Side-chain substitutions in a nanobody against an Aminobacter DUF427 protein

The chemical problem at this site was one of mixed character. Short strands and loops placed acidic, basic, aromatic and aliphatic side chains close together, so a binder had to cover nonpolar surface while accommodating charges of both signs. The target was a DUF427 domain-containing protein from Aminobacter, possibly a single domain of it, and the binder was a 123-residue nanobody.

Target sequence: MYEPQRDPTTITPFIGTVTVSFSDAIIGSSKNAKLLSIPGKDPVYFLPFEDVYFDFLTRATVADHEHLGIATYWSVNAVGEAADNFMWSYEAPEQSDAILERHAAFNPRKARIEATPADDQLRAHDIAE

Starting nanobody: QVQLQESGGGLVQAGGSLRLSCAASGQTFNINSMGWFRQAPGKEREFVALINLRKGKTYYADSVQGRFTISRDNAETTVYLQMNSLKPEDTAVYYCAALVDDPDYPGLSDIYWGQGTQVTVSS

Predicted complex (target, then binder):
Amino acid sequence: MYEPQRDPTTITPFIGTVTVSFSDAIIGSSKNAKLLSIPGKDPVYFLPFEDVYFDFLTRATVADHEHLGIATYWSVNAVGEAADNFMWSYEAPEQSDAILERHAAFNPRKARIEATPADDQLRAHDIAE
Amino acid sequence: QVQLQESGGGLVQAGGSLRLSCAASGQTFNINSMGWFRQAPGKEREFVALINLRKGKTYYADSVQGRFTISRDNAETTVYLQMNSLKPEDTAVYYCAALVDDPDYPGLSDIYWGQGTQVTVSS
């Protein structure tokens, strides 16, 4: 039996550290992030919930109903600064995105996201000469 | 690039009803969801209701469940909020919101806001 063609979207582990900050606060830091890639789109880093500091975050959407198709959206408040539409998450995804269950992504227009690849530094050093 | 125009706000006695409307214009085919938020003086903006325009699924805040109904016009990108059994606690500025697929970042929605419409519920 022949399977249908798959969407070119890829989800891969990011090897390195991803740090997310807002104003002067670290909102999350992970060595277990995942990278969502679609051709022609900018990549999106997803951090597992255990690496996100939810004390800074307030839930602001209906995803509380558990049924899939709508992401949960979060606002941030840290050190007297606030932003809406800061983070989104999938708590109980429809089946195609189960790997992103209990992962969160951050709005790059409001968050500072720094991804430091571990292998690039090691590979550059190993390849030299 | 979405513009939102709310209408239907006003003054109503407790126990009464109002119907809010929000019409979207501009690049509306990328809107994945539309809904309503509200903000009372001195409080943070809070979620009220949302409808997914692709699946038709509706979502409500606990405080309005069973009293408010969100619906859409199938022919146009217009959503309605039917508000029944209104209470003084429902007094707020009601904002229409549209969640639009971000062109650059998969999974991110950009949120567009209307200017708001005042709802005042007197006892």
């Amino acid at each position: 039996m022949y399977e249908p063609q798959r969407d070119p979207t890829t989800i891969t582990p990011f090897i390195g550290t991803v740090t997310v900050s807002f104003s002067d606060a670290i909102i999350g830091s992970s060595k277990n992030a995942k990278l969502l890639s679609i051709p022609g789109k900018d990549p999106v880093y997803f951090l597992p919930f255990e690496d996100v500091y939810f004390d800074f975050l307030t839930r602001a959407t209906v995803a509380d109903h558990e049924h899939l198709g709508i992401a949960t959206y979060w606002s941030v408040n840290a050190v007297g600064e606030a932003a809406d539409n800061f983070m989104w998450s999938y708590e109980a995804p429809e089946q195609s995105d189960a790997i992103l269950e209990r992962h969160a992504a951050f709005n790059p227009r409001k968050a500072r996201i720094e991804a430091t690849p571990a292998d690039d530094q090691l590979r550059a050093h190993d390849i030299a000469e | 690039q979405v513009q939102l125009q709310e209408s239907g706000g006003g003054l109503v006695q407790a126990g009464g009803s109002l119907r809010l409307s929000c019409a979207a214009s501009g690049q509306t085919f990328n809107i994945n969801s539309m809904g309503w938020f509200r903000q009372a003086p001195g409080k943070e903006r809070e979620f009220v209701a949302l409808i997914n325009l692709r699946k038709g699924k509706t979502y409500y805040a606990d405080s309005v469940q069973g009293r408010f109904t969100i619906s859409r016009d199938n022919a146009e990108t217009t959503v309605y909020l039917q508000m029944n059994s209104l209470k003084p606690e429902d007094t707020a500025v009601y904002y229409c919101a549209a969640l639009v697929d971000d062109p650059d970042y998969p999974g991110l929605s950009d949120i567009y806001w209307g200017q708001g419409t005042q709802v005042t519920v007197s006892s």

Every structure was modelled, and every statement about binding came from a computed assessment of the interface, not a measurement. Residues were numbered sequentially along each chain, without an antibody numbering scheme.

At the start, the binder's CDR3 loop reached target Lys41, Asp42, Trp88 and Arg109, while its CDR2 lay against target His65 and Ile70. Each variant was made from, and compared with, the best design so far, called the current lead.

1. With threonine in place of Ile111 in CDR3, predicted affinity fell. Isoleucine had only grazed target Asn85, and the variant could not be placed reliably on the target. So marginal a contact did not explain the loss.

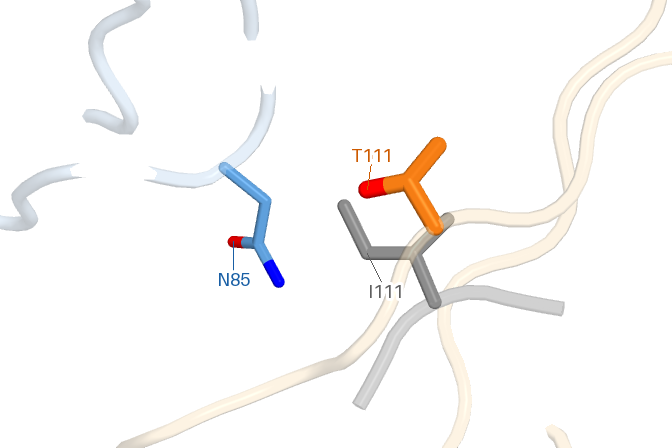
Threonine in place of binder Ile111 near target Asn85, with the old side chain gray, the new one orange and target residues blue. Here and below, any dashes link polar atoms that lie close in one sampled model; the text follows the consensus of the predictions, so the two can differ.

2. Tryptophan in place of Asp104, arginine in place of Tyr105 and glycine in place of Pro106, all in CDR3, made a poorer predicted binder. Asp104 had formed a salt bridge with target Arg109, Tyr105 had rested against target Val44 and Pro108, and Pro106 against target Leu36 and Ile38. No dependable binding geometry emerged. Removing both rings may have cost nonpolar contact, but the three substitutions could not be judged separately.

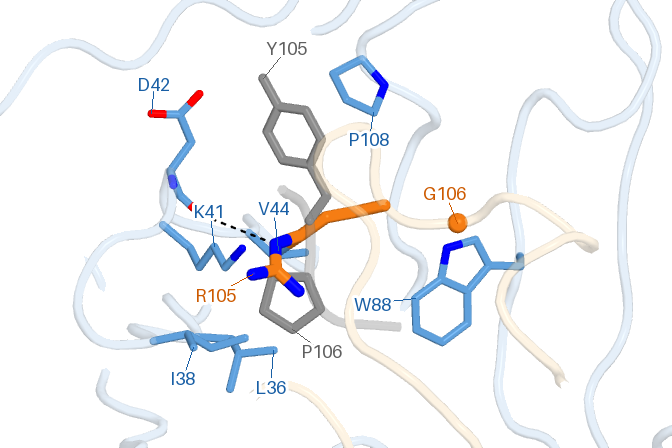
Arginine in place of binder Tyr105 and glycine in place of Pro106, with target Ile38, Val44, Trp88 and Pro108.

3. A variant with asparagine in place of Lys55 in CDR2, and isoleucine in place of Asp102 and glutamate in place of Asp104 in CDR3, was predicted to bind worse. Lys55 had lacked a consistent partner, whereas both aspartates had paired with target Arg109. Isoleucine could not pair that way, and glutamate kept a negative charge near target Asp42. Either might have mattered, though the modelled placement was too uncertain to tell.

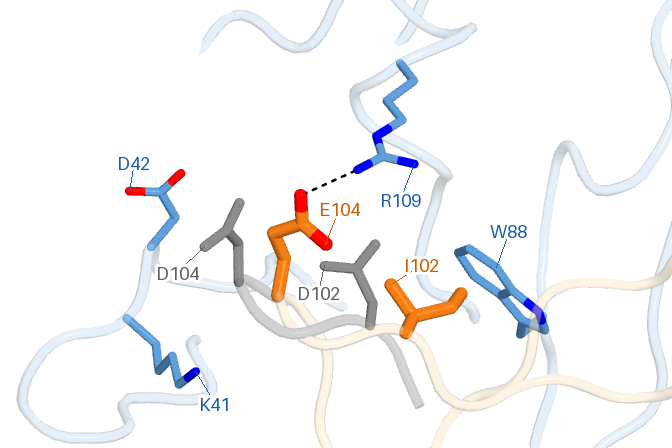
Glutamate in place of binder Asp104 and isoleucine in place of Asp102, with target Lys41, Asp42 and Arg109.

4. With asparagine in place of Ser33 in CDR1, and asparagine in place of Asp104 and aspartate in place of Pro106 in CDR3, predicted affinity rose. Unlike the serine, Asn33 engaged the target, touching Ala63 and hydrogen bonding to the backbone of Asp64. Asn104 gave up the salt bridge to target Arg109 but kept its backbone bond to target Asp42, now without a like charge beside it. Asp106 exchanged some of proline's nonpolar contact for a salt bridge to target Lys41. The binder also shifted, bringing its Asn52 and Lys55 to target Asp64. The credit belonged to the set, which became the current lead.

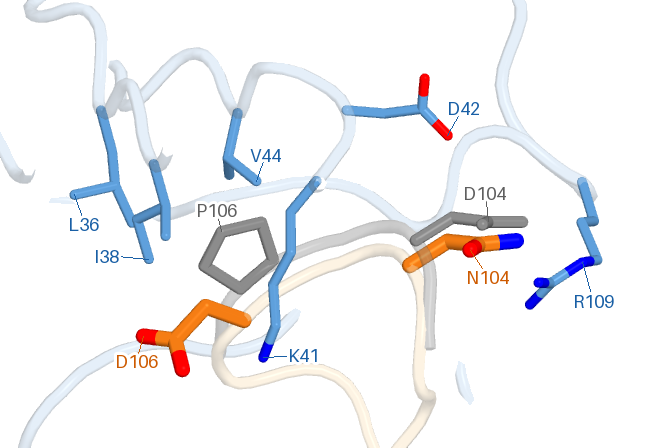
Aspartate in place of binder Pro106 and asparagine in place of Asp104, with target Ile38, Lys41, Asp42 and Arg109.

5. Aspartate in place of Tyr105 in CDR3 gave a far poorer predicted binder. The ring had lain against target Asp42, Val44, Pro108 and Arg109, and without it the model found no convincing arrangement. A short carboxylate probably could not cover that surface, and may have been repelled by target Asp42.

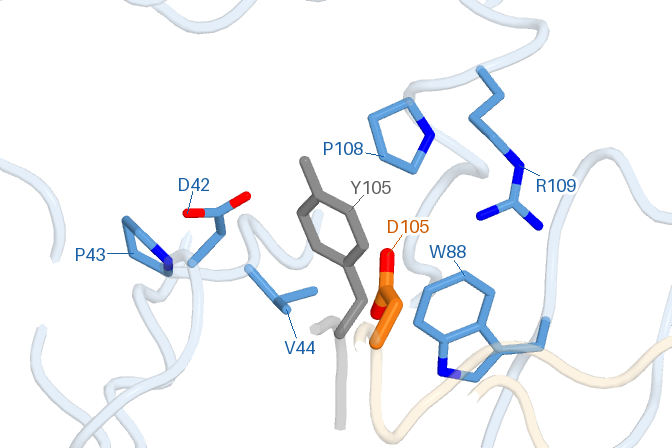
Aspartate in place of binder Tyr105, with target Asp42, Val44, Pro108 and Arg109.

6. With serine in place of Asn33 (CDR1), tyrosine in place of Leu50 (CDR2) and threonine in place of Tyr105 (CDR3), predicted affinity fell steeply. The variant removed the amide that had bonded to target Asp64, enlarged the side chain facing target Val62 and Ala63, and deleted the ring beside target Pro108. Its position on the target was unresolved, and any of these could have contributed.

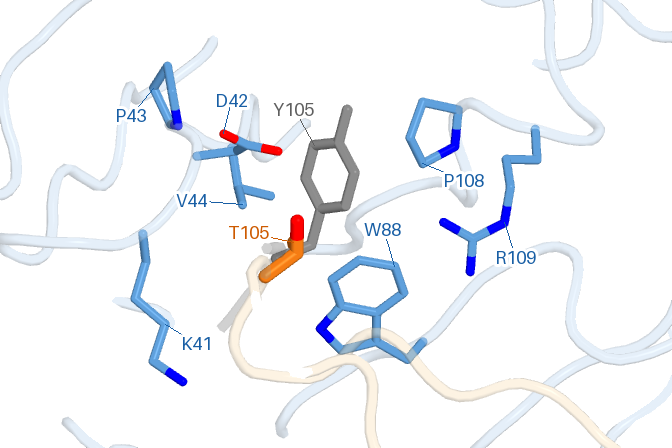
Threonine in place of binder Tyr105, with target Asp42, Val44, Trp88 and Pro108.

7. Lysine in place of Asn33 in CDR1 was predicted to bind worse. It still touched target Ala63 and bonded to the backbone of target Asp64. However, binder Phe47 and Leu50 left target Val62, and binder Asn52 left target Asp64. The longer side chain seemed to preserve its own contacts at its neighbours' expense, despite small gains in CDR3.

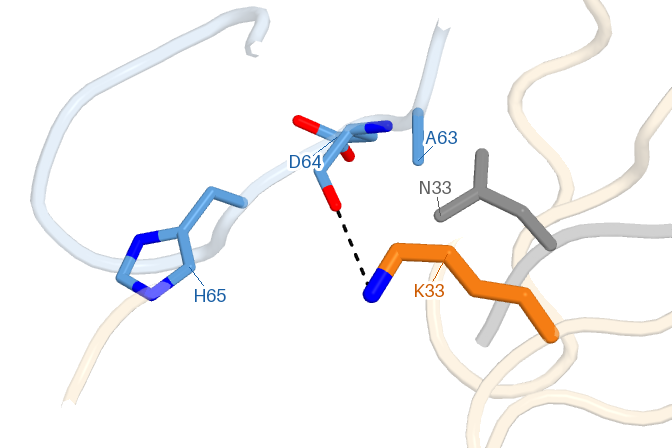
Lysine in place of binder Asn33, with target Ala63, Asp64 and His65.

8. Tryptophan in place of Asp102, tryptophan in place of Gly107 and phenylalanine in place of Leu108, all in CDR3, lowered predicted affinity. Each ring found a surface: Trp102 met target Pro108 and Arg109, Trp107 reached target Leu36, Leu68 and Leu100, and Phe108 lay against target Val44 and Trp88. But binder position 102 lost its salt bridge, which passed to binder Asp110, and the backbone bonds to target Asp42 and Tyr73 disappeared. The added bulk apparently did not repay the rearrangement of the loop.

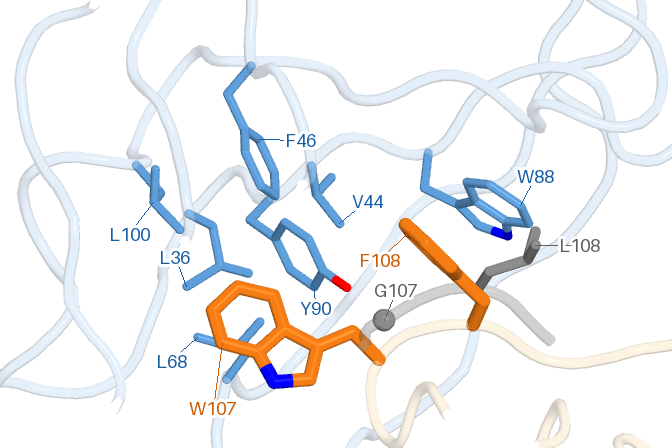
Tryptophan in place of binder Gly107 and phenylalanine in place of Leu108, with target Leu36, Val44, Leu68 and Trp88.

9. With leucine in place of Asn33 in CDR1, the nanobody was predicted to bind far worse. Leucine, similar in size but unable to hydrogen bond through its side chain, made no lasting target contact. Binder Phe47 and Leu50 also came away from the target strand carrying Val62. The asparagine's bond to the target backbone therefore probably helped seat this face of the binder.

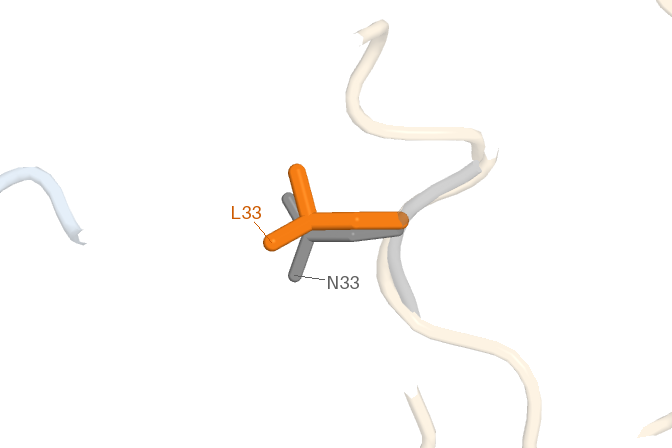
Leucine in place of binder Asn33, with the old binder overlaid on the new pose and no target residue near enough to draw.

10. Glutamate in place of Tyr105 in CDR3 sent predicted affinity sharply down. As with aspartate, no trustworthy complex was obtained. The extra methylene did not restore what the ring had offered target Val44 and Pro108, suggesting that an acid suited this spot poorly at either length, even with target Arg109 nearby.

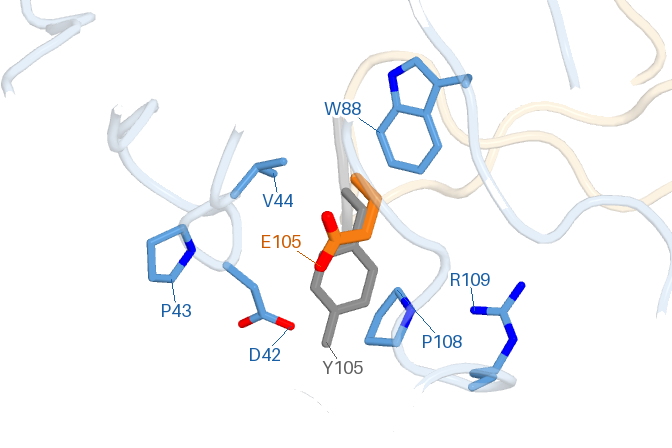
Glutamate in place of binder Tyr105, with target Asp42, Val44, Pro108 and Arg109.

11. Serine in place of Tyr59 in CDR2 made a poorer predicted binder. Tyrosine had hydrogen bonded to target Asp64 while its ring covered that residue and target Ile70. Serine retained a hydroxyl but was apparently too short to reach either. A new bond from binder Lys55 to the backbone of target Glu66 did not compensate.

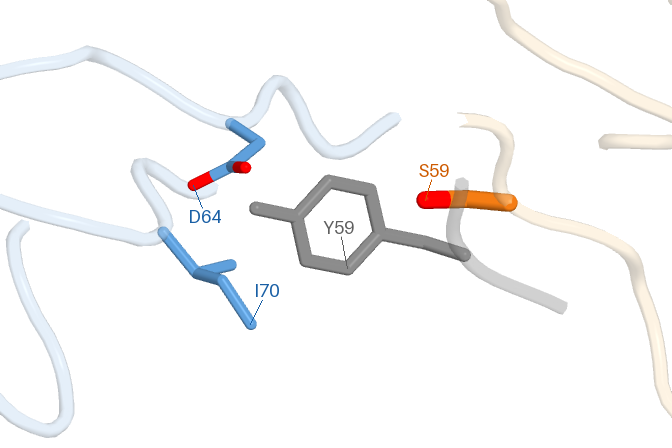
Serine in place of binder Tyr59, with target Asp64 and Ile70.

12. Threonine in place of Ile111 in CDR3, now on the current lead from variant 4, raised predicted affinity. Isoleucine had leaned on target Thr61 and Asn85, and threonine formed a hydrogen bond to the latter. Binder Tyr105 moved from target Asp42 and Val44 to Trp88, gaining a hydrogen bond to target Asn107. The same substitution had been unfavorable in variant 1, so the hydroxyl probably helped only once the shifted binder sat close to target Asn85. This variant became the current lead.

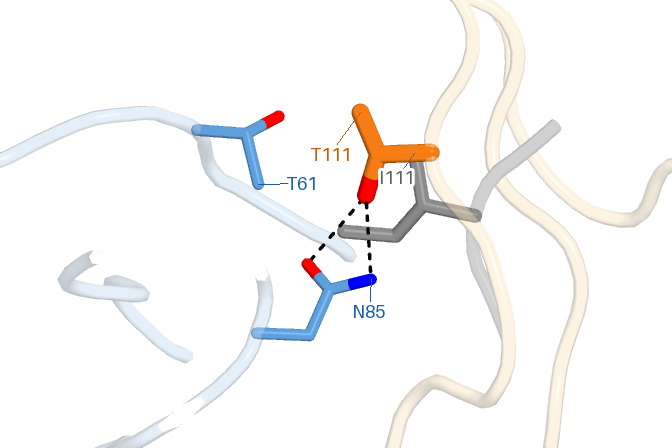
Threonine in place of binder Ile111, with target Thr61 and Asn85.

13. With tryptophan in place of Tyr59 in CDR2, predicted affinity dropped a long way. The indole still covered target Asp64 and Ile70 but made no hydrogen bond, and binder Tyr105 lost its hold on target Trp88 and Asn107. Together with the serine result, this suggested that position 59 needed both a ring and a hydroxyl at its tip.

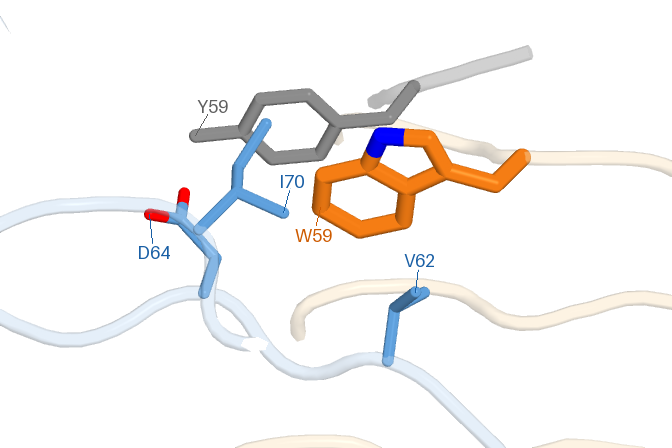
Tryptophan in place of binder Tyr59, with target Val62, Asp64 and Ile70.

14. Tyrosine in place of Asp106 in CDR3 was predicted to bind worse. In the current lead, the aspartate had nestled against a target loop, hydrogen bonding to the backbone of His67 and Leu68, and also to target Tyr90. Tyrosine merely brushed target Asp42 and Trp88, and binder Asn104 and Tyr105 lost their hydrogen bonds. The ring was probably too large for that niche.

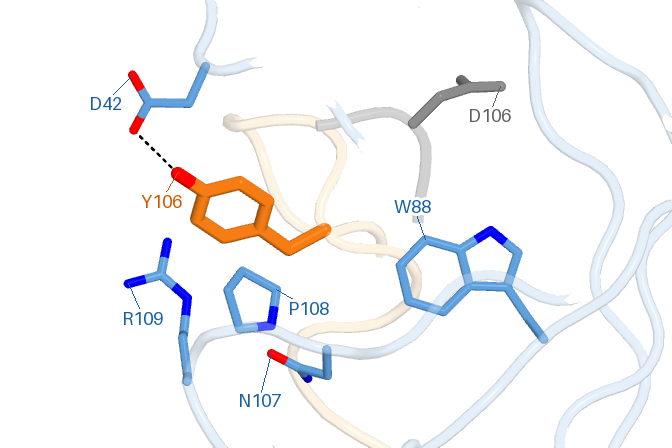
Tyrosine in place of binder Asp106, with the old binder overlaid on the new pose and target Asp42, Trp88 and Asn107 drawn.

15. Asparagine in place of Asp106 in CDR3 left predicted affinity essentially unchanged. The amide kept the bonds to target Tyr90 and the His67 backbone, although the bond to target Leu68 lapsed, as did that from binder Pro103 to target Lys41. Compact, polar shape thus seemed to matter more here than charge. The current lead kept its aspartate.

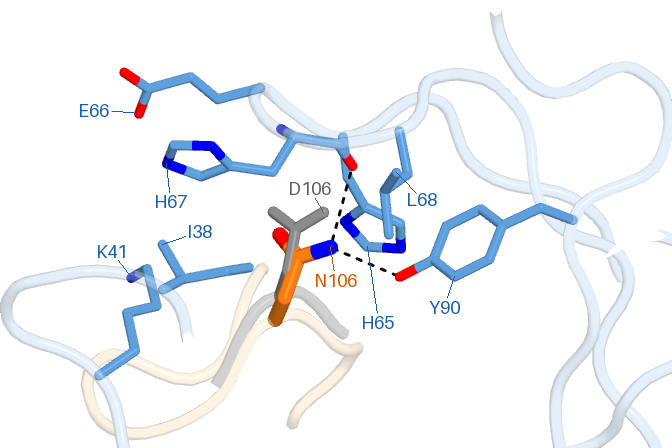
Asparagine in place of binder Asp106, with target Ile38, His67, Leu68 and Tyr90.

16. With leucine in place of Asp101 in CDR3, the nanobody became a better predicted binder. Aspartate had hydrogen bonded to target His65, whereas leucine lay against it. Binder Asp106 gained bonds to target His65 and the Glu66 backbone, while losing one to target Tyr90 and approaching the charge of target Glu66. Covering the histidine and removing an acid near an already acidic stretch plausibly outweighed the losses. This variant became the current lead.

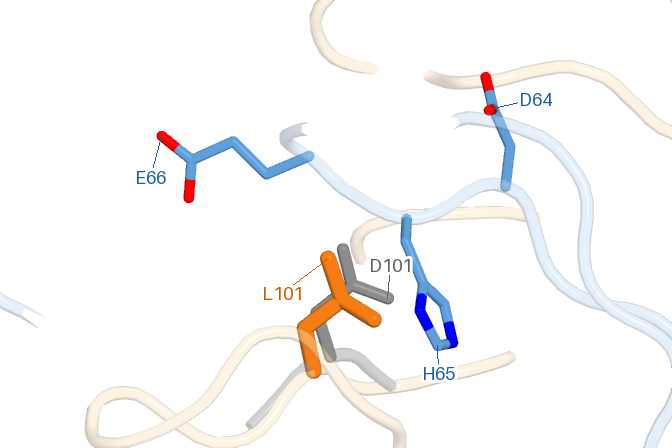
Leucine in place of binder Asp101, with target Asp64, His65 and Glu66.

17. Aspartate in place of Leu50 in CDR2, with isoleucine in place of Leu101 and glycine in place of Tyr105 in CDR3, gave a much poorer predicted binder. No credible docking remained. The variant put an acid where leucine had touched target Ala63 and Asp64, changed the branching beside target His65, and stripped the ring from target Trp88 and Pro108. Repulsion and lost surface were plausible causes, but neither was isolated.

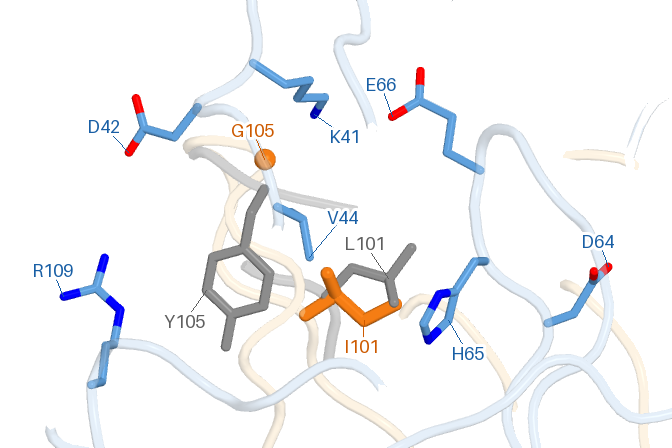
Glycine in place of binder Tyr105 and isoleucine in place of Leu101, overlaid on the earlier design's pose, with target Asp42, Val44 and His65.

18. With methionine in place of Leu50 (CDR2), and phenylalanine in place of Tyr105 and asparagine in place of Thr111 (CDR3), predicted affinity fell. Methionine left target Ala63 and Asp64 and only skimmed target Val62. Phenylalanine stayed against target Trp88 and Pro108 but could not hydrogen bond to target Asn107, while Asn111 preserved the bond to target Asn85. Binder Asp106 also lost its bond to target Leu68. These small losses probably added up, in unknown proportions.

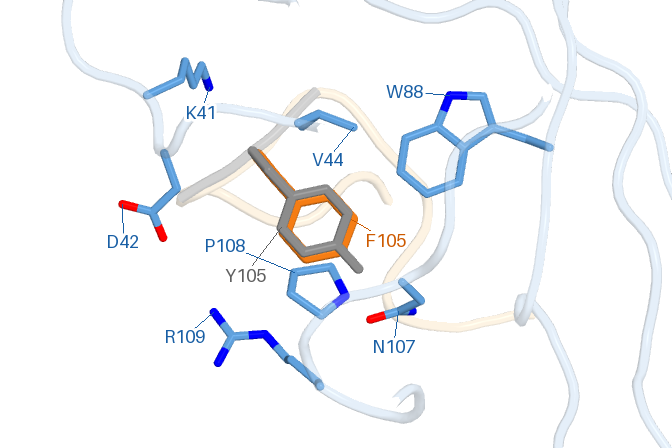
Phenylalanine in place of binder Tyr105, with target Trp88, Asn107, Pro108 and Arg109.

The best design was variant 16, which carried Asn33, Leu101, Asn104, Asp106 and Thr111. It was predicted to bind far better than the starting nanobody, and its interface was modelled with confidence.

Final nanobody: QVQLQESGGGLVQAGGSLRLSCAASGQTFNINNMGWFRQAPGKEREFVALINLRKGKTYYADSVQGRFTISRDNAETTVYLQMNSLKPEDTAVYYCAALVLDPNYDGLSDTYWGQGTQVTVSS

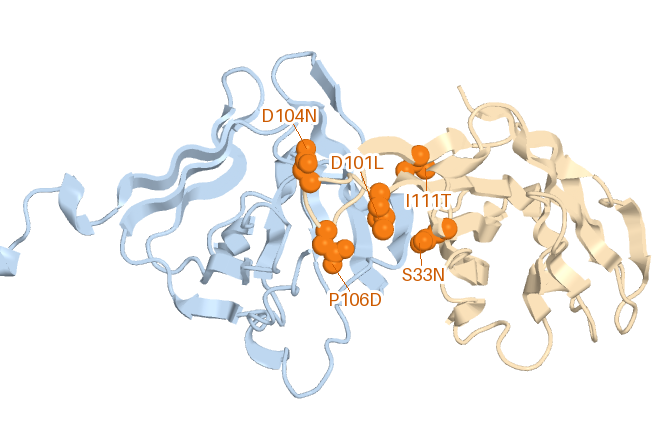
The whole final complex, with the target pale blue, the binder pale orange and side chains that differ from the start as orange spheres.

The predictions favored a binder that followed the target from Thr61 to Leu68 with closely fitted side chains. Target Asp64 was the polar hub, best served by asparagine at binder position 33 for its backbone and tyrosine at 59 for a hydrogen bond and ring contact, with binder Asn52 alongside. Binder Phe37, Phe47 and Leu50 covered target Val62 and Ala63, and leucine at 101 was preferred to aspartate against target His65.

Further along CDR3, the predictions favored tyrosine at 105 against target Trp88 and Pro108, a compact aspartate or asparagine at 106 for the target loop backbone, and threonine at 111 once it could reach target Asn85. Binder Asp102 paired with target Arg109 and Asn104 bonded to the backbone of target Asp42, although neither was tested alone. The predictions argued against acids at 105, lysine or leucine at 33, serine or tryptophan at 59, and bulky rings at 106 or crowded together in CDR3.